# Substitutions in a minibinder against a *Nocardioides zeae* thioesterase

The starting design is a 66-residue minibinder that lays a strand along an exposed strand of its target, a thioesterase from *Nocardioides zeae*, and adds contacts from a loop and a helix. Every structure and binding change here is a computational prediction, not an observation.

Target sequence: MKPGPPALDDVRLIPATASGTVAPEEIDSNGHMTLSRHLLAAGRGVEAMQCDVGVDEAYRRGRALGMFTSEQRVGYFGELYEDARYSAHVRVLARAPRAVHCVSYLVDDARARVATAVEYLLVHVDLRTRRAAAIPEDVRAGLDRWIAASEALGWASDTGRPLVLRDREHP

Starting binder sequence: QELLADYFIRFLYSESEDPLSEDFEFKLGKVEVEDENGEITIVDVPEDATEEEIYKLLDKKVWGGV

Backbone model:
């Protein structure tokens, strides 16, 4: 049996980090948001988390470090229609020395259901060398706050075929 | 509420498959999408493509506007 989304009431224990209303330009000829727009909306939530831990435009310009998406797992559960309000709810599941595992739940607030779940494997990269680089202590501290908040939720993230952190300190 | 579609997306930055290896350079060129049936589509993307540009390409070449 394929897993459904987590319960909406469980997802709503997570404070939203992004929200919006489906705009006319986001609708295709079928009257609903395309999957690319679901991914962009879920991604705005993740971008807000990154900004909260210090990984923002100034971080990229000033420290020459950033996060690159390596893998995503996308569960699509329902369409977002014209004028629907939506919100993105993000939890950071784990980190390794150079990588972050998180998930963004895109909630259709108009229909009170989870529309999309997106898991992310993010790799921290030195933008000058274009290679994976250790996450600095200030960012790690922020990520650990998010992980602690995620662990406090009391429910497991299960999207079927989960992403796995493979970052090891020594081979 | 049931799962309608399930996709696994790999952002292929180099010929090395380990993004943590010393041979790995983060220079995007392809995106691989696997659907729930195990069918794989590989899409060429510009090195400097934004996530928005990549996802719009996937609309056209993989999802058909799902």
């Amino acid at each position: 049996m394929k897993p459904g989304p987590p319960a909406l009431d469980d997802v709503r224990l997570i404070p939203a980090t992004a929200s919006g209303t489906v705009a006319p330009e986001e609708i295709d000829s079928n009257g609903h948001m395309t999957l690319s727009r679901h991914l962009l909306a879920a991604g705005r939530g993740v971008e807000a988390m990154q900004c909260d831990v210090g990984v923002d435009e100034a971080y990229r310009r000033g420290r020459a470090l950033g996060m690159f998406t390596s893998e995503q797992r996308v569960g699509y559960f329902g369409e977002l229609y014209e004028d629907a309000r939506y919100s993105a709810h993000v939890r950071v599941l784990a980190r390794a020395p150079r990588a972050v595992h998180c998930v963004s739940y895109l909630v259709d607030d108009a229909r009170a259901r989870v529309a999309t779940a997106v898991e992310y494997l993010l790799v921290h990269v030195d933008l000058r060398t274009r290679r994976a680089a250790a996450i600095p202590e200030d960012v790690r501290a922020g990520l650990d706050r998010w992980i602690a908040a995620s662990e406090a939720l009391g429910w497991a993230s299960d999207t079927g075929r989960p992403l796995v952190l493979r970052d090891r300190e020594h081979p | 509420q049931e799962l309608l579609a399930d996709y696994f997306i790999r952002f292929l930055y180099s010929e090395s498959e380990d993004p943590l290896s010393e041979d790995f350079e983060f220079k995007l060129g392809k995106v691989e999408v696997e659907d729930e049936n195990g069918e794989i589509t590989i899409v060429d993307v510009p090195e400097d493509a934004t996530e928005e540009e990549i996802y719009k390409l996937l609309d056209k070449k993989v999802w058909g506007g799902v």

The binder's first strand, from Leu4 to Phe11, makes backbone hydrogen bonds with target Tyr76, Val74, Gln72 and Ser70. In the following loop, binder Phe26 settles against a largely hydrophobic patch formed by target Phe68, Val123, Val125 and Arg130 through Ala132. The binder's helix brings Tyr55, Asp59 and Trp63 up to the target helix that carries Leu35, Ser36, Leu39 and Leu40.

Each round is built on, and compared with, the best design so far, which we will call the baseline.

## Round 1: Phe11→Leu and Glu25→Val

Once these substitutions are made, the binder is predicted to grip the target about as tightly as the baseline does. Leu11 keeps the backbone bond to target Ser70 but gives up the ring's packing against target Thr69, Ser70 and Gln72. Position 25 shifts from target Arg130 to Arg131. The surviving strand pairing may be what makes this tolerable. Neither substitution is kept.

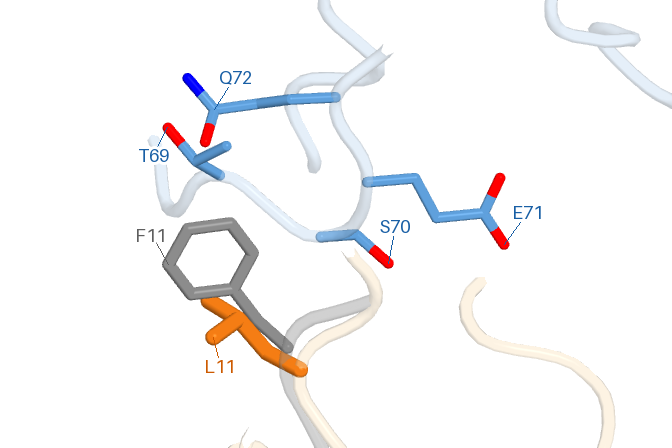
Phe11→Leu beside target Thr69, Ser70 and Gln72, with the old side chain gray, the new one orange and target residues blue. Here and below, any dashes link polar atoms that lie close in one sampled model; the text counts only contacts that most of the models share.

## Round 2: Arg10→Lys and Lys27→Gln

With this pair applied, predicted binding is maintained. Position 10 stays positive and only grazes target Ser70 and Glu71 either way. Gln27 loses most of the lysine's contact with target Arg130, apparently at little cost. The baseline stands.

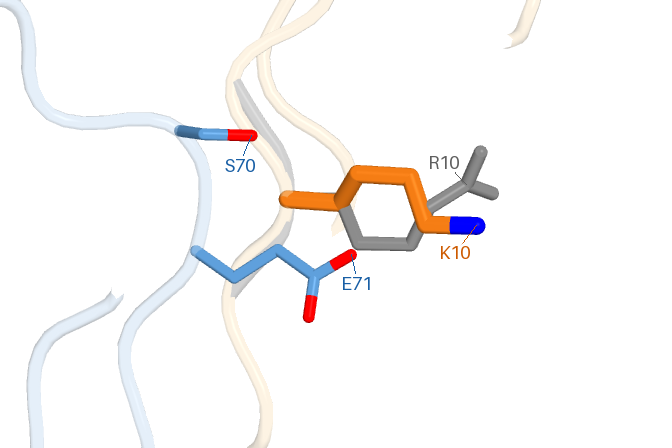
Arg10→Lys near target Ser70 and Glu71.

## Round 3: Leu20→Asn and Gly65→Asp

The computed effect of these substitutions on binding is positive. Leu20 rests against target Arg98 and Asp167, whereas Asn20 has no lasting partner. Asp65, like the glycine, only skims the region around target Asp28. Binder Phe24 gains a backbone hydrogen bond to target Arg131, so the loop may be settling differently, but the contacts do not clearly explain the gain. Both substitutions enter the baseline.

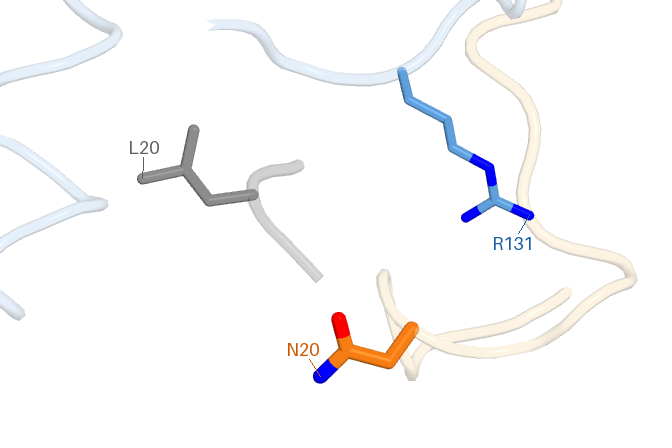
Leu20→Asn with target Arg131, the old binder superimposed on the new pose.

## Round 4: Leu4→Ile and Phe26→Leu

If we introduce these two, the prediction is steady binding. Ile4 reproduces the leucine's contacts with target Tyr76 and Phe77. Leu26 still meets target Phe68 and Val125 and keeps the backbone bonds to target Arg130, but covers less of the patch. Binder Phe24 takes over the contact with target Val123, which may compensate. The pair is not carried forward.

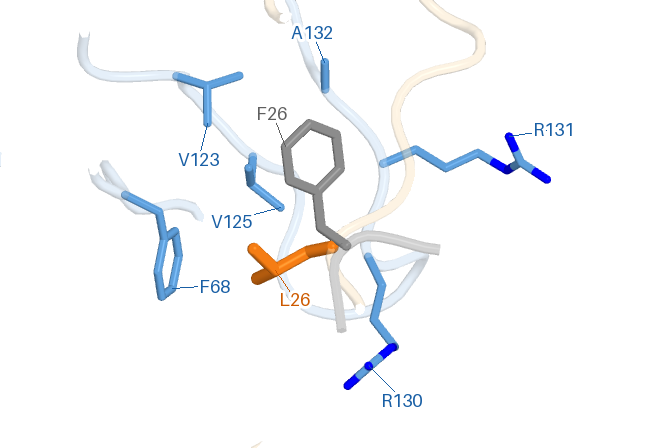
Phe26→Leu among target Phe68, Val123, Val125 and Arg130.

## Round 5: Ser21→Asn and Asp65→Asn

Once both asparagines are in, the modelled grip is about the same as the baseline's. Position 21 loses its backbone hydrogen bond to target Arg131. Asn65 makes firmer contact with target Asp28, plausibly because it no longer shares that residue's negative charge. The baseline is unchanged.

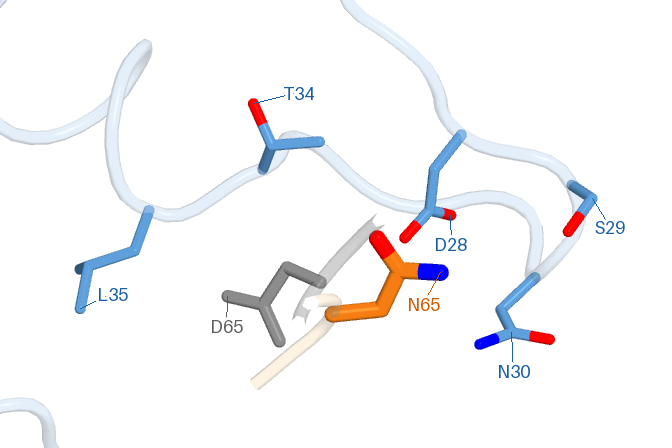
Asp65→Asn near target Asp28, Asn30 and Thr34.

## Round 6: Tyr13→Pro and Phe26→Tyr

With these substitutions applied, binding is predicted to be enhanced. Pro13 abandons the tyrosine's contacts with target Phe68 and Thr69, while binder Phe11 and Leu28 now close against target Phe68. Tyr26 covers much the same patch as the phenylalanine, and binder Asp23 gains a salt bridge to target Arg131.

Proline restricts the backbone and tyrosine adds a polar tip to the ring, so either could be reorganizing the loop. Their contributions cannot be separated here, and both join the baseline.

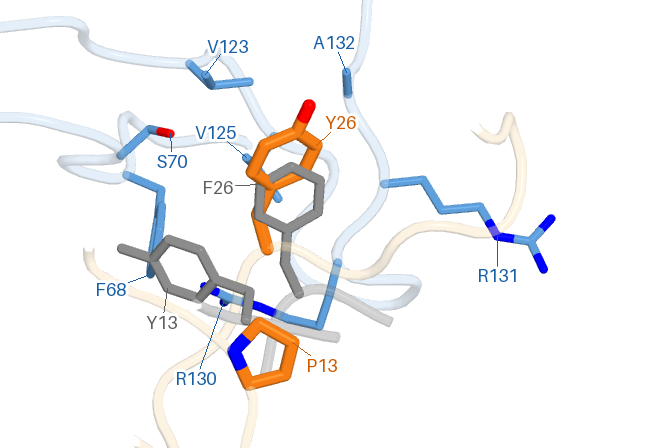
Phe26→Tyr and Tyr13→Pro with target Phe68, Val123, Val125 and Arg131.

## Round 7: Gln1→Met and Glu51→Pro

The predicted effect of this pair on binding is negative. Where Gln1 only brushes target Pro5, Met1 lies against target Pro5, Phe77, Arg113 and Val114. Position 51 makes little contact in either form, but it belongs to the binder's helix, where proline may alter the local geometry. Binder Phe11 and Tyr26 also lose some packing, which may outweigh the new terminal contacts. Both substitutions are dropped.

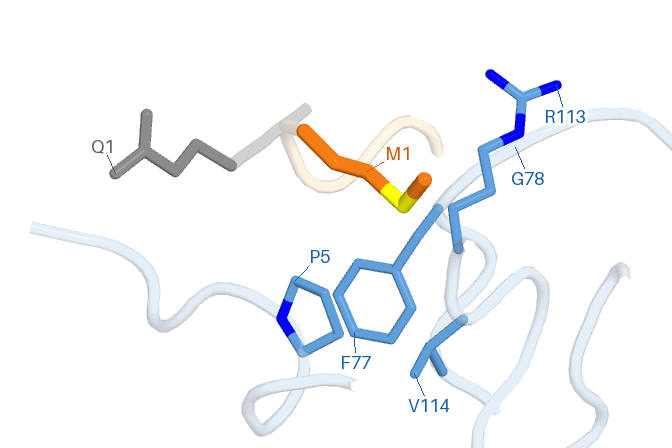
Gln1→Met near target Pro5, Phe77, Arg113 and Val114, the old binder superimposed on the new pose.

## Round 8: Lys27→Met and Tyr55→Asn

If we introduce these, we can expect far looser binding. Tyr55 spans target Ser36, Leu39 and Leu40 and hydrogen-bonds to target Gln72, while the short, polar Asn55 reaches only the serine. Position 27 is marginal to the interface before and after, so losing the tyrosine is the likelier cause. The baseline stays.

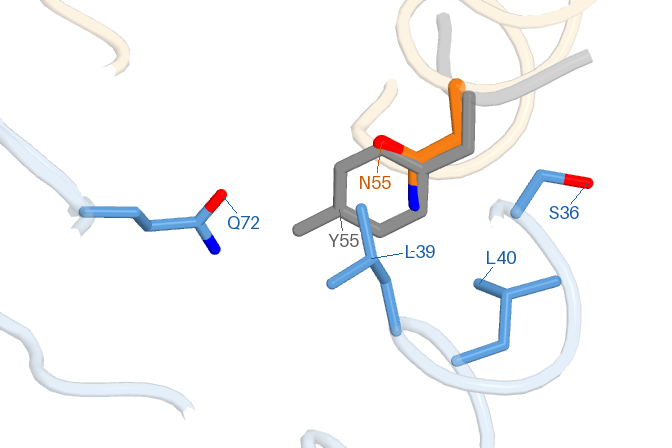
Tyr55→Asn facing target Ser36, Leu39, Leu40 and Gln72.

## Round 9: Phe8→Leu and Glu51→Tyr

Once these are made, the binder is expected to hold on about as tightly as the baseline. Leu8 loses the ring's close contact with target Arg73, while Tyr51 gains packing and a hydrogen bond at target Thr69. The two may cancel, or neither may matter much. Neither is retained.

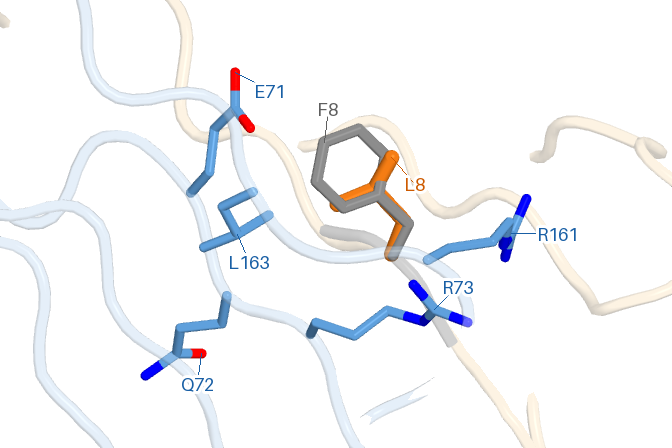
Phe8→Leu near target Glu71, Arg73 and Leu163.

## Round 10: Asp6→Glu and Leu28→Met

With this pair applied, modelled binding is reduced. The longer Glu6 forms salt bridges with target Lys2 and Arg73 that the baseline's aspartate lacks. However, Met28 does not keep the leucine's place against target Phe68, and binder Phe11 loses that ring too. Exposed salt bridges compete with water and may be poor repayment for hydrophobic packing. The pair is discarded.

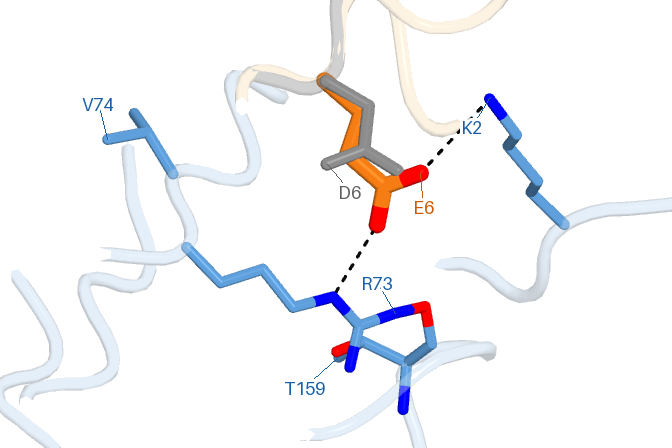
Asp6→Glu with target Lys2 and Arg73.

## Round 11: Asp6→Asn and Phe8→Gln

The computed effect of these two on binding is neutral. Asn6 turns a glancing contact with target Arg73 into a hydrogen bond, and Gln8 replaces aromatic packing with hydrogen bonds to target Glu71 and Arg73. This charged face of the target strand seems to accept amides as readily as a ring. The baseline does not change.

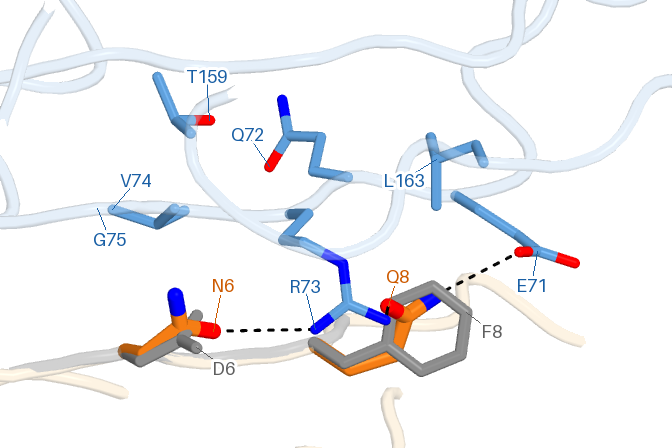
Phe8→Gln and Asp6→Asn alongside target Glu71 and Arg73.

## Round 12: Phe8→Arg and Tyr26→Met

If we make these substitutions, the prediction is looser binding. Arg8 trades contact with target Arg73 for a salt bridge to target Glu71. Met26 still reaches target Phe68, Val123 and Val125 but not Arg131 or Ala132, and binder Leu28 comes off target Phe68. A flexible chain may support the loop less well than a ring, though Arg8 could also contribute. Neither is kept.

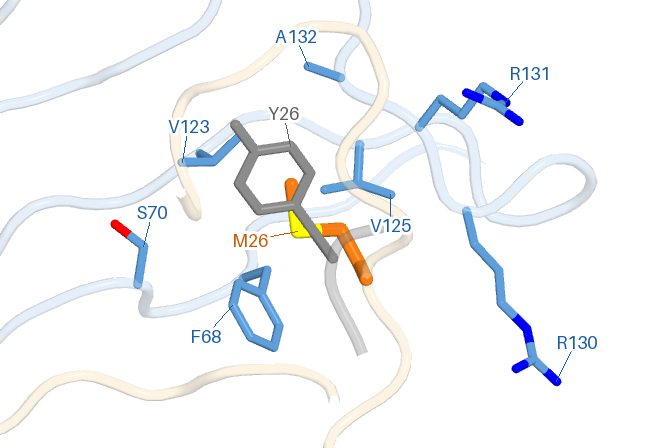
Tyr26→Met among target Phe68, Val123, Val125 and Ala132.

## Round 13: Leu28→Ile and Trp63→Phe

Once these are in place, the predicted grip is looser than the baseline's. Ile28 has no stable contact with target Phe68, perhaps because branching next to the backbone changes its reach. Binder Asp23 also loses its salt bridge. Phe63 still meets target Leu35 and Leu39, so the contacts point toward position 28, although a smaller ring at 63 may cost something. The baseline stands.

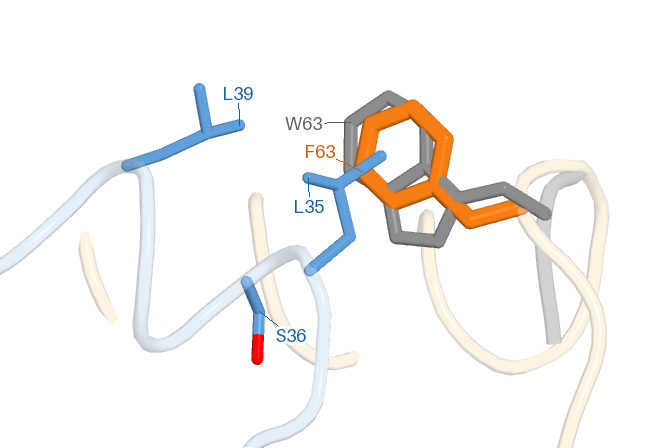
Trp63→Phe against target Leu35, Ser36 and Leu39.

## Round 14: Phe8→Gln and Lys27→Glu

With both applied, binding is expected to be reduced. Gln8 stays against target Arg73 and hydrogen-bonds to target Glu71. Its tolerance in round 11 casts suspicion on Glu27, which loses the lysine's faint contacts with target Phe68 and Arg130. On either side, binder Tyr26 loses a backbone hydrogen bond and Leu28 its packing, so the charge reversal may unsettle the loop. Both are dropped.

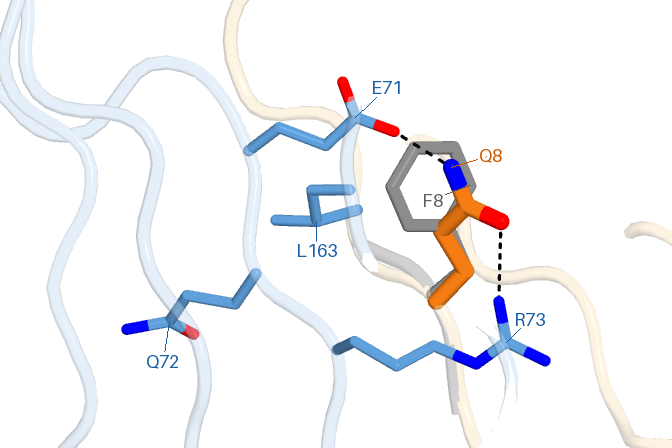
Phe8→Gln near target Glu71, Gln72 and Arg73.

## Round 15: Leu3→His and Lys27→Phe

The modelled effect of this pair on binding is neutral. His3 stays against target Phe77 and swaps target Gly75 for Lys2. Phe27 leans on target Arg130 more closely than the lysine does. Binder Tyr26 loses the same hydrogen bond as in round 14, but here Leu28 keeps its contact, which may be the difference. The baseline remains.

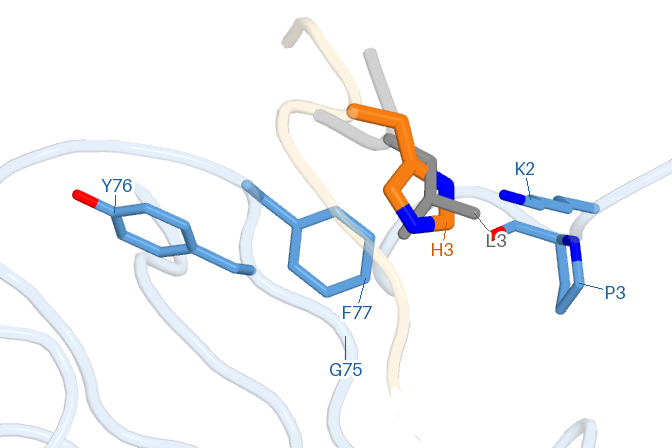
Leu3→His near target Lys2, Gly75 and Phe77.

## Round 16: Asn20→Leu and Tyr26→Phe

If we restore these two starting residues, we see looser predicted binding. Leu20 gains a contact with target Val123, but Phe26 lacks the tyrosine's hold on target Arg131 and Ala132. The binder also loses the Asp23 salt bridge and the Leu28 packing gained in round 6. That suggests the tyrosine helps arrange the loop, without isolating it from position 20. Neither reversion is kept.

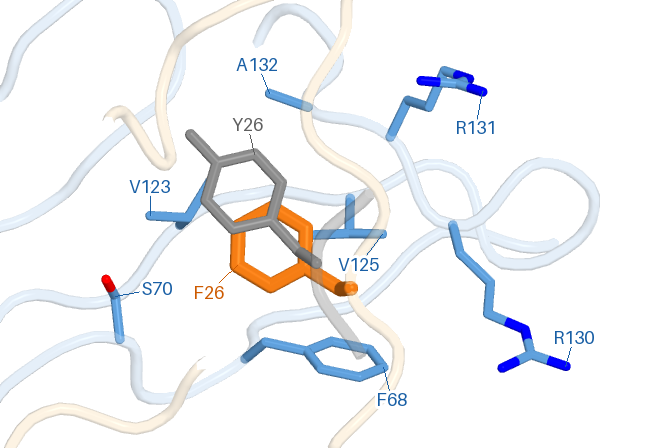
Tyr26→Phe among target Phe68, Val125, Arg131 and Ala132.

## Round 17: Ala5→Glu and Arg10→Gly

Once these are made, the binder is predicted to grip far more loosely than the baseline. Glu5 keeps the alanine's backbone bond and packing with target Tyr76, and position 10 hardly engages the target either way, so their direct contacts explain little. Glycine is a poor strand former and may destabilize the pairing strand. Consistent with that, binder Phe8 loses target Arg73 and binder Phe11 loses target Phe68, though Glu5 cannot be cleared. The pair is discarded.

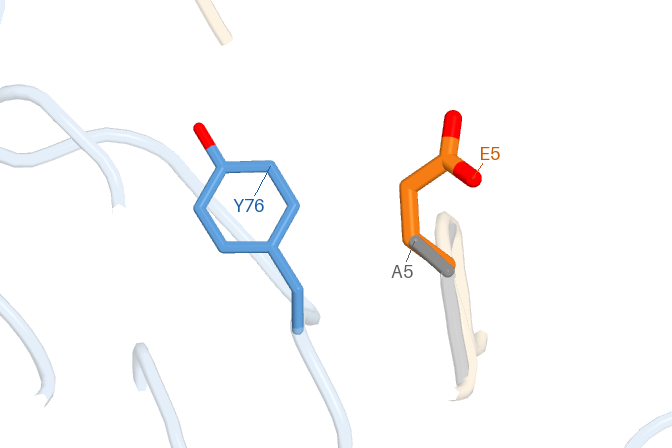
Ala5→Glu beside target Tyr76.

## Round 18: Glu2→Ile and Phe8→Lys

With these substitutions applied, computed binding is reduced. Position 2 remains at the fringe of target Tyr76 and Phe77. Lys8 replaces the ring beside target Arg73 and also meets target Arg161, a potentially unfavorable gathering of positive charges. Farther along, binder Asp23, Tyr26 and Leu28 all lose interactions. The baseline stays.

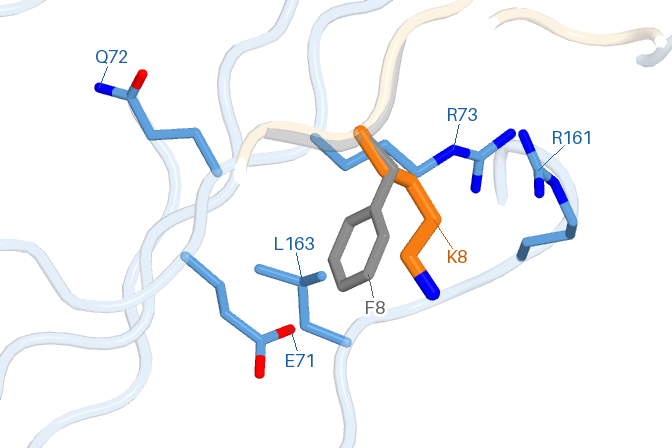
Phe8→Lys near target Glu71, Arg73 and Arg161.

## Round 19: Leu4→Ile and Tyr26→Gln

The predicted effect of this pair on binding is negative. Ile4 preserves the contacts with target Tyr76 and Phe77, as in the neutral round 4, making Gln26 the likelier cause. It keeps the backbone bonds to target Arg130 but loses target Val123, Arg131 and Ala132, while binder Phe11 and Leu28 leave target Phe68. An amide probably suits this greasy patch poorly. Neither substitution is kept.

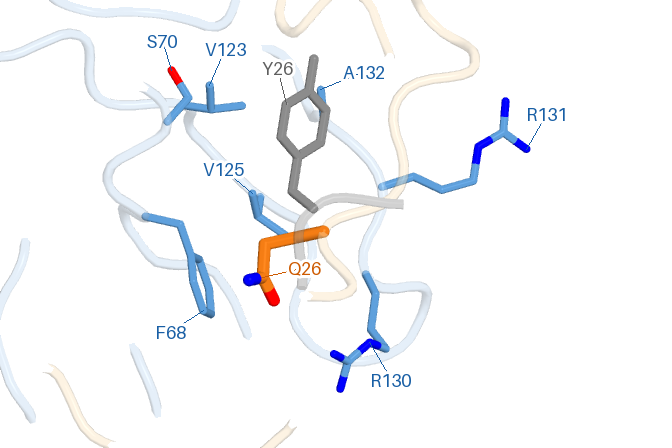
Tyr26→Gln among target Phe68, Val123, Val125 and Arg130.

## The design with Tyr13→Pro, Leu20→Asn, Phe26→Tyr and Gly65→Asp

The best design overall combines rounds 3 and 6. It is predicted to bind better than the starting design, and its interface is modelled with confidence.

Final binder sequence: QELLADYFIRFLPSESEDPNSEDFEYKLGKVEVEDENGEITIVDVPEDATEEEIYKLLDKKVWGDV

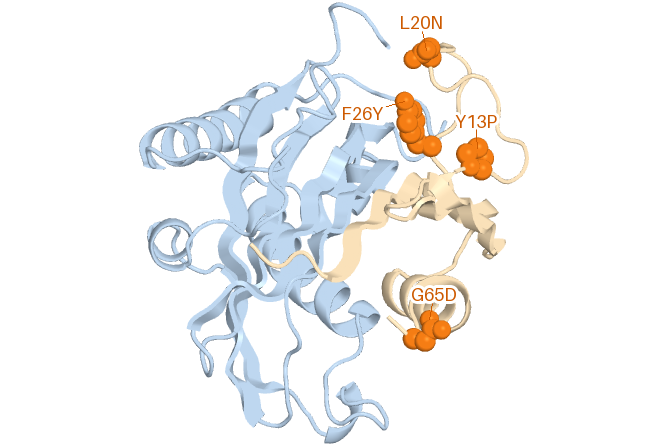
The final complex, with the target pale blue, the binder pale orange and the side chains that differ from the start as orange spheres.

## What this target wants from a binder

Because substitutions come in pairs, preferences at single positions are inferences. The predictions favor a stable binder strand from positions 4 to 11, paired with target Ser70 through Tyr76. On the binder, Leu or Ile fits position 4, and Phe, Leu or Gln fits position 8. Pairs containing a positive residue at 8 fare worse, and the pair with Glu5 and Gly10 far worse.

In the binder's loop, the predictions favor Tyr26 on the hydrophobic patch, Asp23 near target Arg131, and Leu28 joining the strand's Phe11 against target Phe68. Every variant that loses the Leu28 contact is predicted to bind more weakly. Binder position 27 tolerates Gln or Phe, but Glu looks best avoided. Binder Pro13, Asn20 and Asp65 make little direct contact, so any benefit from them is probably indirect.

On the binder's helix, the favored design keeps the large aromatics Tyr55 and Trp63 against the target's leucines, with Asp59 hydrogen-bonded to target Ser36. Avoid shrinking position 55 to a small polar residue, and be wary of new salt bridges or terminal contacts that come at the expense of packing around target Phe68.